Biochemist: We have two sequences, a target and a nanobody. The target is a DUF1330 domain-containing protein from Rhodobacterales: MTALIVARFDVKNAEKMNAYATAAGPTVLAHGGEFVAMGEKVGALVGEEEKQSVAMVRFPDVASAKTWFASPEYTACKSLREEAAEMQFTLYETD
The starting nanobody, numbered sequentially along the chain, is our first reference: QVQLVESGGRLVQTGGSLRLSCAASGDIAMLLLYGWFRQAPGKEREFVAAIDWHGPKIYYADSVAGRFTISRDNAKNTVALQMNSLKPEDTAIYYCAANRNTDVNSPFRYWGQGTQVTVSS

In silico complex, binder last:
Amino acid sequence: MTALIVARFDVKNAEKMNAYATAAGPTVLAHGGEFVAMGEKVGALVGEEEKQSVAMVRFPDVASAKTWFASPEYTACKSLREEAAEMQFTLYETD
Amino acid sequence: QVQLVESGGRLVQTGGSLRLSCAASGDIAMLLLYGWFRQAPGKEREFVAAIDWHGPKIYYADSVAGRFTISRDNAKNTVALQMNSLKPEDTAIYYCAANRNTDVNSPFRYWGQGTQVTVSS
Repeated sequence: MTALIVARFDVKNAEKMNAYATAAGPTVLAHGGEFVAMGEKVGALVGEEEKQSVAMVRFPDVASAKTWFASPEYTACKSLREEAAEMQFTLYETD
Repeated sequence: QVQLVESGGRLVQTGGSLRLSCAASGDIAMLLLYGWFRQAPGKEREFVAAIDWHGPKIYYADSVAGRFTISRDNAKNTVALQMNSLKPEDTAIYYCAANRNTDVNSPFRYWGQGTQVTVSS
């Protein structure tokens, strides 16, 4: 069973978002993660979605994703993440 | 806005080496794949190399494999193309390109202005 993190976000500061991506990206890979895609909202087809951007990251399993999120190296990125964007992360189990 | 700016193109002799650089700036946090393409006069633009921005995958066209090396510097937001054993057939405008996914076969969305490489006999 693999895991998918779907991050929905609105960027507040582009330079800090770039810095966040630079700092956080290696931490994802260190835990077996893989960046799948980034996107910008064109519109909601059913329901509402207020965030403008999406990122999709796959992990080998749910445990790996949780370990990454709680890791010291990713936790060190938390302050920068909060300055860079308003983010919602949702973790899904997939096949 | 995404800006990609190539540099390093110049005239070199056959058998020589040259390093190109691409600097990315603006809203670049969503970029997951960078690549180099080239276009010779009268020809279609062709793929040269690509690199995952956060992952280990690297891709080369058959025509450059073993001679060219793509690399990245995530801290500087740069991608480089080291070109060795250059041939006259490598003469082209070289473009940096980027995309928001990791599929090298998808059309690339963002492009630089290009830098000219000329390989003389």
Where does the one meet the other?

Structural biologist: On a surface shared by helix and strand. The nanobody's first loop runs along the target's helical Met17 and Asn18, with backbone hydrogen bonds to Asn18 from Gly26, Ile28 and Ala29. Its Met30 and Leu32 reach strand residues, including the target's Phe35, Ala37 and Met38. His54 in the second loop lies against Phe35, and Arg100 in the third pairs with Met38, backbone to backbone. The structures and the binding outcomes are all computed: plausible, perhaps, but not measured, so whether any of these designs binds is unknown.

Biochemist: Start in the first loop, with Leu32 to Pro. Both side chains are nonpolar, but proline is more compact and rigid.

Structural biologist: This mutant is less likely to bind, by the model. Leu32 touches the target's Phe35, Ala37 and Met38, while Pro32 keeps only Phe35. New contacts from His54 to Leu29 and from Thr102 to the backbone of Phe35 don't make up for it. Presumably the smaller side chain covers too little of this nonpolar strand surface. The reference keeps Leu32.

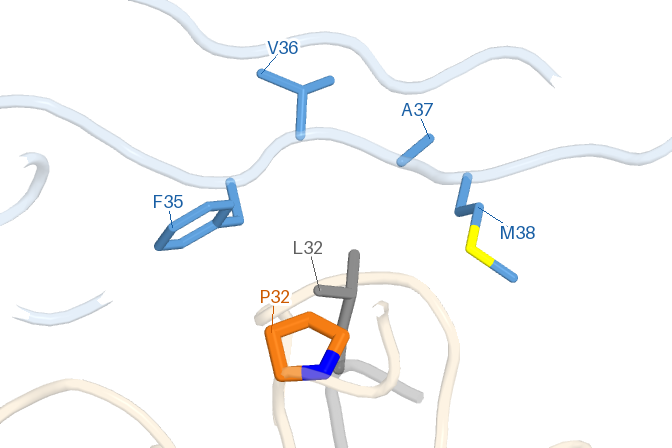
Close-up of the Leu32 to Pro swap, with the old side chain in gray, the new one in orange and the target's Phe35, Val36, Ala37 and Met38 in blue. Here and below, any dashes link polar atoms that lie close in one sampled model; a bond that most other predictions lack is treated as absent in the text.

Biochemist: Next, two swaps together: Asp27 to Ser in the first loop and Arg100 to Asn in the third. Both remove a charge.

Structural biologist: The model rates this mutant about as likely to bind as the reference. Residue 27 only grazes the target's Ala14 and Asn18, before and after. At 100, the backbone pairing with Met38 survives, and Asn100 adds a side-chain hydrogen bond to Met38's backbone. Neither charge seems to matter much here, perhaps because neither has a charged partner in the listed contacts. The reference is unchanged.

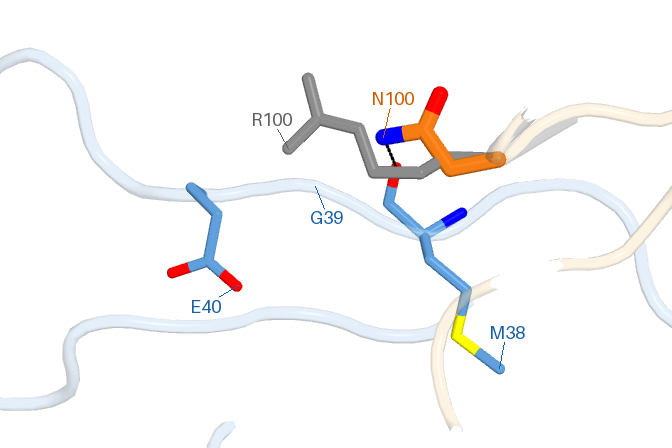
Close-up of the Arg100 to Asn swap, with the target's Met38, Gly39 and Glu40.

Biochemist: What about Arg100 to Leu alone, which trades a long charged side chain for a nonpolar one?

Structural biologist: No real change in predicted binding. Leu100 keeps both the backbone pairing with the target's Met38 and the packing against it. Since the backbone supplies part of this contact, the side chain may have some freedom. Arg100 stays in the reference.

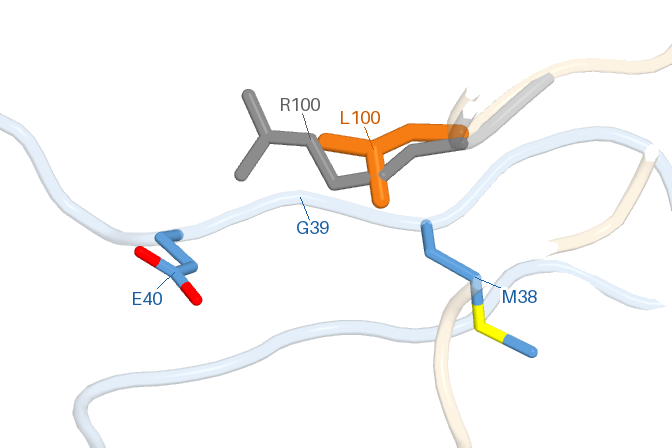
Close-up of the Arg100 to Leu swap, with the target's Met38, Gly39 and Glu40.

Biochemist: Back to the first loop: Ile28 to Tyr, from a branched aliphatic to a larger aromatic with a hydroxyl.

Structural biologist: That mutant is more likely to bind, by the model, and becomes the reference. Both residues make the backbone hydrogen bond to the target's Asn18 and pack against its side chain. The likely benefit is tyrosine's larger surface over Asn18. Elsewhere, Ala29 now also packs on Asn18, and the nanobody's Lys57 forms a salt bridge with the target's Glu34.

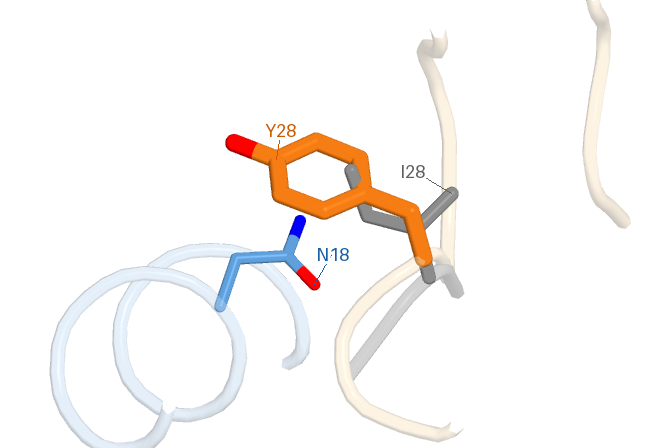
Close-up of the Ile28 to Tyr swap, with the target's Asn18.

Biochemist: Now three first-loop swaps on that reference: Tyr28 to Leu, Ala29 to Lys and Leu32 to Trp.

Structural biologist: Much less likely to bind, by the model. In the reference, Tyr28 and Ala29 hold the target's helix around Met17 and Asn18, and Leu32 covers Phe35, Ala37 and Met38. For the mutant, the model can't place these residues with confidence, so there are no new contacts to interpret. Bulk and charge at tightly packed positions may be to blame, but the three swaps can't be separated. None is kept.

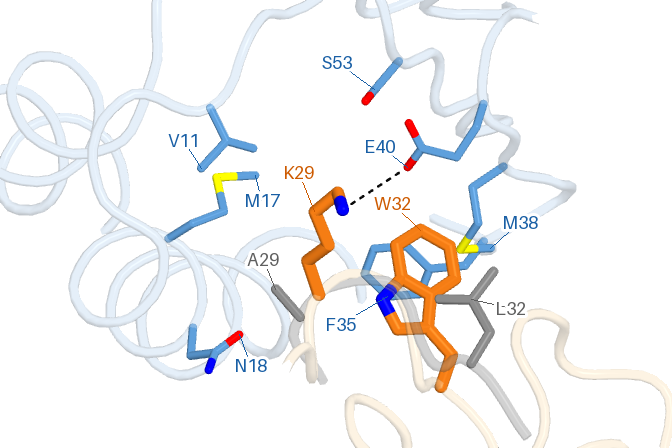
Close-up of the Ala29 to Lys and Leu32 to Trp swaps, with the target's Val11, Met17, Asn18, Phe35, Met38, Glu40 and Ser53.

Biochemist: Then a pair: Tyr28 to Ser in the first loop, and His54 to Trp in the second.

Structural biologist: This one is less likely to bind, by the model. Trp54 gains ground, spreading from the target's Gly25 and Phe35 to Ala21, Thr22, Pro26 and Leu29 as well. Ser28, however, merely brushes Asn18, and the Lys57 salt bridge to Glu34 disappears. Those losses may outweigh the gain, though the pair doesn't show which swap is responsible. The reference stands.

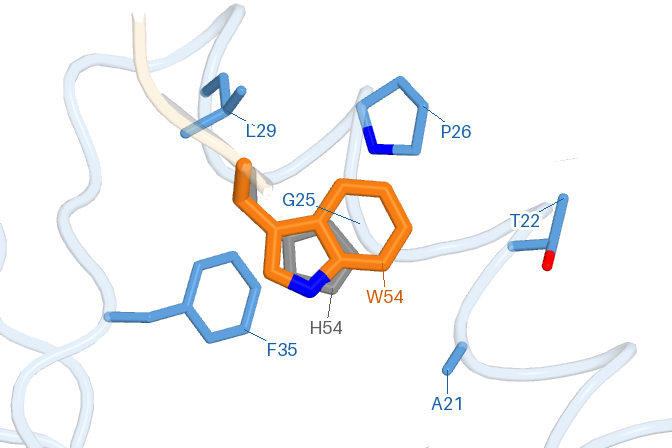
Close-up of the His54 to Trp swap, with the target's Ala21, Thr22, Gly25, Pro26, Leu29 and Phe35.

Biochemist: Another three: Trp53 to Arg and His54 to Phe in the second loop, with Arg100 to Leu in the third.

Structural biologist: More likely to bind, by the model, so all three enter the reference. Trp53 has no steady contact, whereas Arg53 hydrogen-bonds to the target's Thr22. Phe54 keeps Gly25 and Phe35 and adds Pro26 and Leu29, a good match for a nonpolar aromatic ring. Leu100 holds Met38 just as Arg100 did. Met30 also gains Phe9, while Ala29 loses its packing on Asn18. The credit belongs to the set, although Leu100 made little difference when tried alone on the earlier reference.

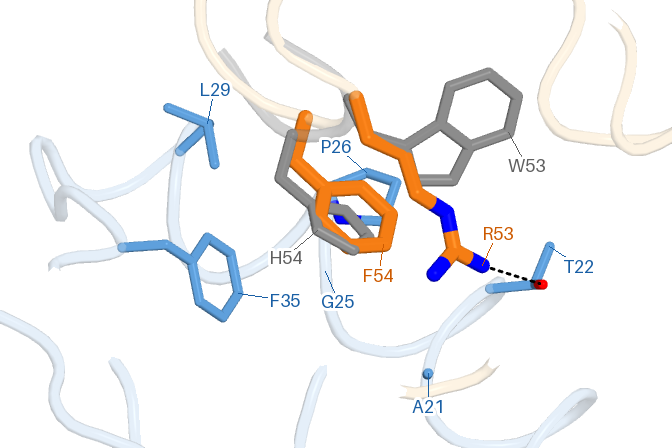
Close-up of the His54 to Phe and Trp53 to Arg swaps, with the target's Ala21, Thr22, Gly25, Pro26, Leu29 and Phe35.

Biochemist: Phe54 to Tyr adds just a hydroxyl. It comes with Thr102 to Ser in the third loop.

Structural biologist: The mutant is less likely to bind, by the model, and the contacts don't explain why. Tyr54 keeps every packing contact of Phe54 and adds a hydrogen bond to the backbone of the target's Ala21. Residue 102 grazes Phe35 and Val36 either way. One possibility is that a polar group is costly in this largely nonpolar pocket. Phe54 and Thr102 stay.

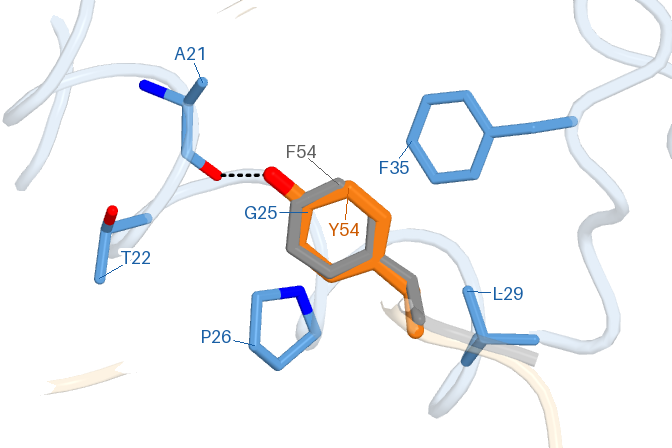
Close-up of the Phe54 to Tyr swap, with the target's Ala21, Thr22, Gly25, Pro26, Leu29 and Phe35.

Biochemist: And Phe54 to Gln, polar and not aromatic, alongside Pro56 to Leu in the same loop?

Structural biologist: Much less likely to bind, by the model. Phe54 packs on the target's Gly25, Pro26, Leu29 and Phe35; Gln54 retains only Leu29. Leu56 newly touches Leu29, and Ala29 regains Asn18, but Arg53 loses its hydrogen bond to Thr22. A polar chain is probably a poor replacement for the ring, though Leu56 may share the blame. Neither swap is kept.

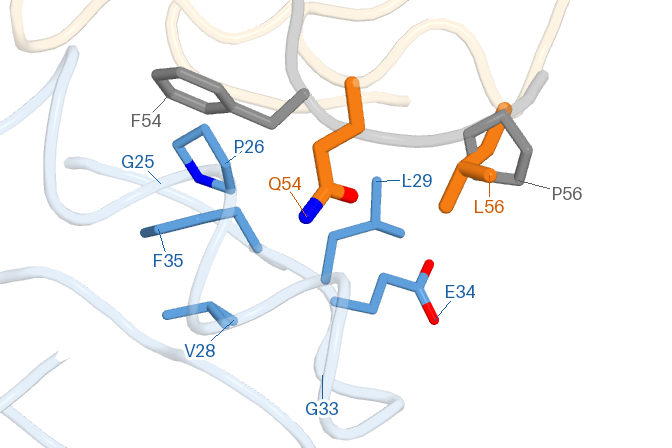
Close-up of the Phe54 to Gln and Pro56 to Leu swaps, with the target's Gly25, Pro26, Val28, Leu29, Gly33, Glu34 and Phe35.

Biochemist: Here is one swap per loop: Met30 to Leu, Gly55 to Thr and Leu100 to Tyr.

Structural biologist: Less likely to bind, by the model. Leu30 keeps the target's Phe9 and Met38 but loses Gly39 and Glu40, which Met30 reaches. Thr55 turns a faint touch on Leu29 into packing. Tyr100 gains a hydrogen bond to Glu40 yet gives up the backbone pairing with Met38, and Leu32 drops Ala37. The lost contacts may cost more than the new ones return, but no single swap can be blamed. The reference is unchanged.

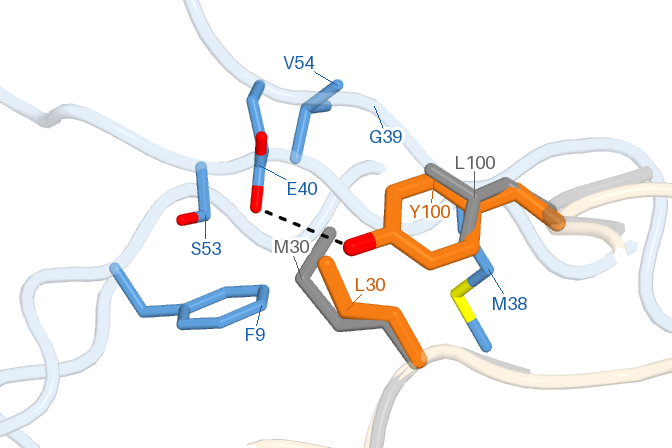
Close-up of the Met30 to Leu and Leu100 to Tyr swaps, with the target's Phe9, Met38, Gly39, Glu40, Ser53 and Val54.

Biochemist: Another trio: Tyr28 to Ile, Arg53 to Trp and, in the third loop, Asn105 to Ser.

Structural biologist: This mutant is less likely to bind, by the model. Ile28 keeps both kinds of contact with the target's Asn18, but Trp53 has no steady contact in place of Arg53's hydrogen bond to Thr22. Residue 105 touches nothing steadily in either version. Losing a polar partner for Thr22 and tyrosine's extra surface could each contribute. Tyr28, Arg53 and Asn105 remain.

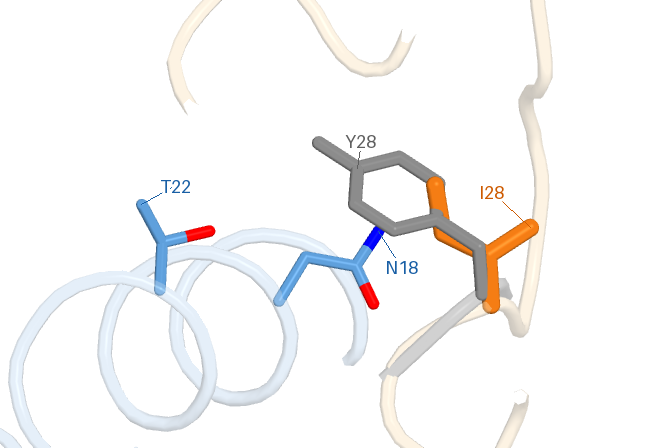
Close-up of the Tyr28 to Ile swap, with the target's Asn18 and Thr22.

Biochemist: Asn101 to Thr, on its own in the third loop?

Structural biologist: About as likely to bind as the reference, by the model. Asn101 packs on the target's Ala37, while Thr101 just skims Val36. That contact appears to contribute little. Asn101 stays.

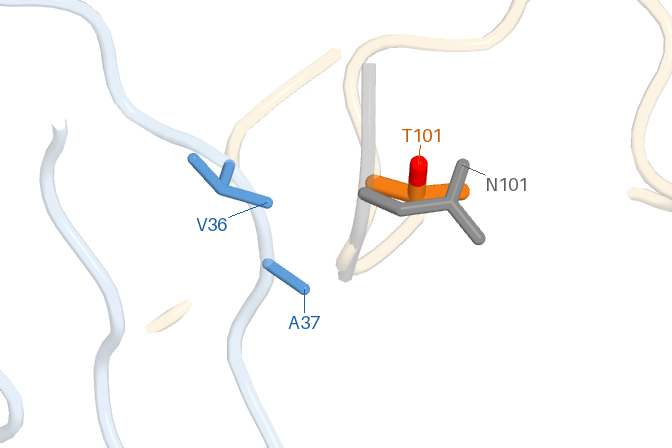
Close-up of the Asn101 to Thr swap, with the target's Val36 and Ala37.

Biochemist: Now Asp27 to Trp in the first loop, a charge replaced by a large aromatic, with Asn101 to Asp in the third.

Structural biologist: Much less likely to bind, by the model, which the contacts don't readily explain. Asp27 grazes the target's Ala14 and Asn18, whereas Trp27 packs on Val11, Ala14 and Met17. Asp101 still packs on Ala37. Ala29 gains Asn18, and Met30 loses Phe9. The bulk at 27 or the new charge at 101 might be harmful, but nothing here separates them. Both swaps are dropped.

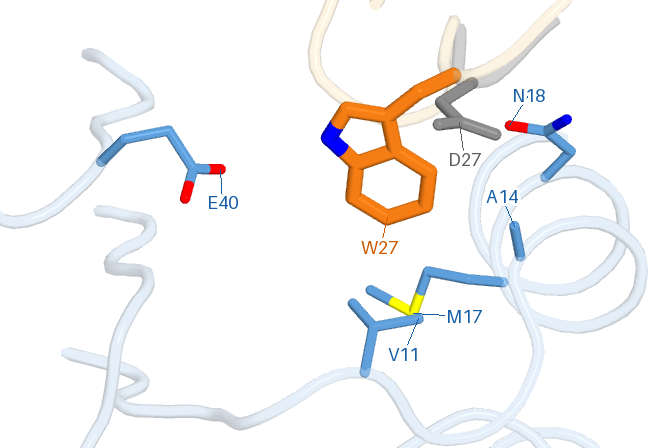
Close-up of the Asp27 to Trp swap, with the target's Val11, Ala14, Met17, Asn18 and Glu40.

Biochemist: Same first-loop position, different side chain: Asp27 to Leu, paired with Thr102 to Pro in the third loop.

Structural biologist: More likely to bind, by the model, and both swaps join the reference. Leu27 packs on the target's Val11, Ala14 and Met17, where Asp27 made only slight contact. Pro102 packs on Val36, which Thr102 barely reached, and Ala29 regains Asn18. Nonpolar side chains plausibly suit these nonpolar neighbors, though the two swaps share the credit.

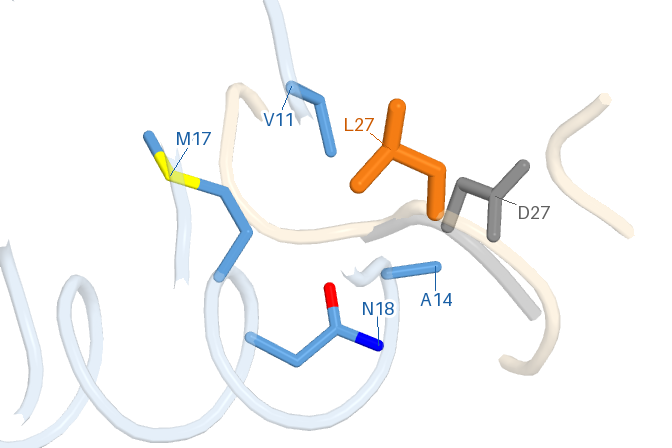
Close-up of the Asp27 to Leu swap, with the target's Val11, Ala14, Met17 and Asn18.

Biochemist: Tyr28 to Ser appeared earlier in a pair. What does it do alone?

Structural biologist: It leaves the mutant less likely to bind, by the model. Ser28 keeps the backbone hydrogen bond to the target's Asn18 and adds one from its side chain, but loses tyrosine's packing. Arg53 also loses Thr22, which instead receives a backbone hydrogen bond from the nanobody's Asn74. Surface over Asn18 seems worth more than an extra polar contact. Tyr28 stays.

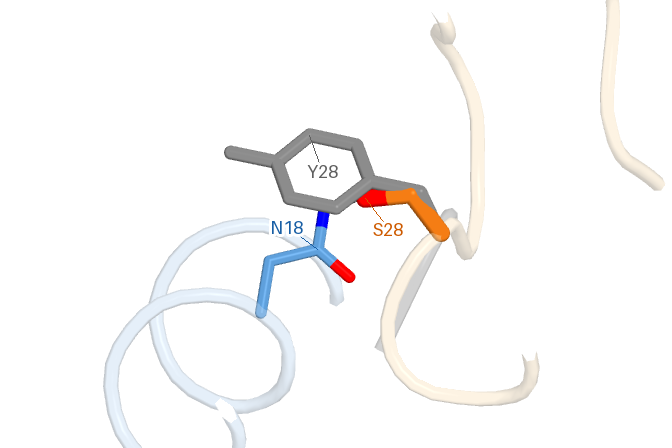
Close-up of the Tyr28 to Ser swap, with the target's Asn18.

Biochemist: Gly55 to Ala, then, with Asn101 to His?

Structural biologist: Predicted binding is essentially level with the reference. Ala55 touches the target's Leu29 as faintly as Gly55 does. His101 packs on Ala37, where Asn101 only brushed Val36, but Pro102 loses Val36. One small gain and one small loss may cancel. Neither swap is carried forward.

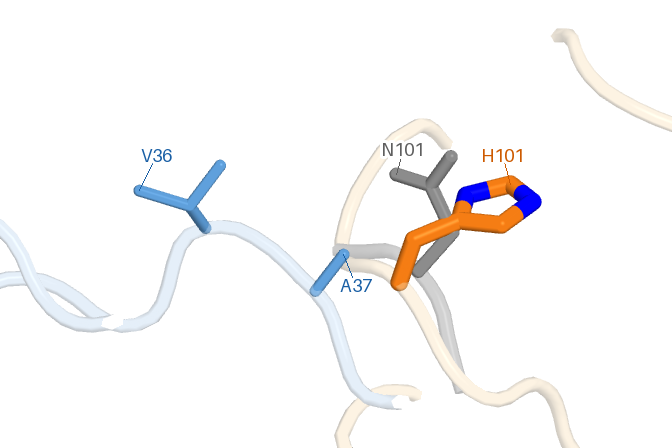
Close-up of the Asn101 to His swap, with the target's Val36 and Ala37.

Biochemist: And a trio that restores starting residues: Leu27 to Asp, Tyr28 to Ile and Pro102 to Thr?

Structural biologist: Much less likely to bind, by the model. Asp27 loses the packing on the target's Val11, Ala14 and Met17. Ile28 still packs on Asn18, but without the backbone hydrogen bond. Thr102 swaps Val36 for a faint touch on Phe35, and Arg53 loses Thr22. Less nonpolar cover is the likely theme, with the shares unresolved. The reference holds.

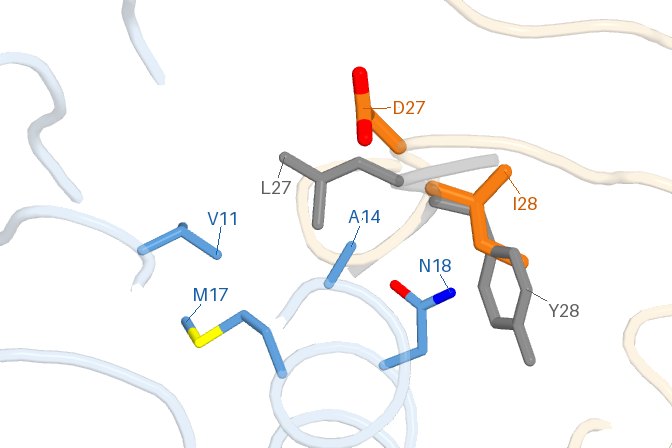
Close-up of the Leu27 to Asp and Tyr28 to Ile swaps, with the target's Val11, Ala14, Met17 and Asn18.

Biochemist: So which design finishes best?

Structural biologist: The reference carrying Leu27, Tyr28, Arg53, Phe54, Leu100 and Pro102. By the model it is much more likely to bind than the starting nanobody: QVQLVESGGRLVQTGGSLRLSCAASGLYAMLLLYGWFRQAPGKEREFVAAIDRFGPKIYYADSVAGRFTISRDNAKNTVALQMNSLKPEDTAIYYCAANLNPDVNSPFRYWGQGTQVTVSS

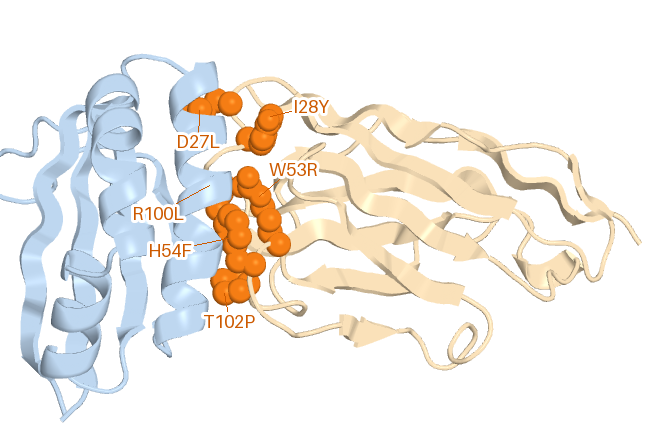
The whole final complex, with the target in pale blue, the binder in pale orange and the side chains that differ from the start as orange spheres.

Biochemist: What, then, does this target want from a binder?

Structural biologist: The predictions favor a largely nonpolar surface with a few well-placed polar contacts. In the first loop, Tyr28 has the clearest support: it beats isoleucine and serine in single swaps, so cover Asn18 with an aromatic ring as well as a backbone hydrogen bond. Leu32 should stay, since proline uncovers the strand. Leucine at 27 suits Val11, Ala14 and Met17, but its support comes from combined swaps, and tryptophan fared badly in company with another change.

In the second loop, phenylalanine at 54 fits the pocket of Gly25, Pro26, Leu29 and Phe35. Avoid glutamine there, and be wary of tyrosine, though both were tried with partners. Arginine at 53 offers Thr22 a hydrogen bond, again without a test of its own.

In the third loop, preserve the backbone pairing of residue 100 with Met38. Arginine and leucine serve about equally, while tyrosine loses that pairing in a weaker triple mutant. Position 101 tolerates threonine, and proline at 102 may help by covering Val36. Above all, the predictions advise against trading nonpolar cover for an extra hydrogen bond: Ser28 gains one and still falls behind.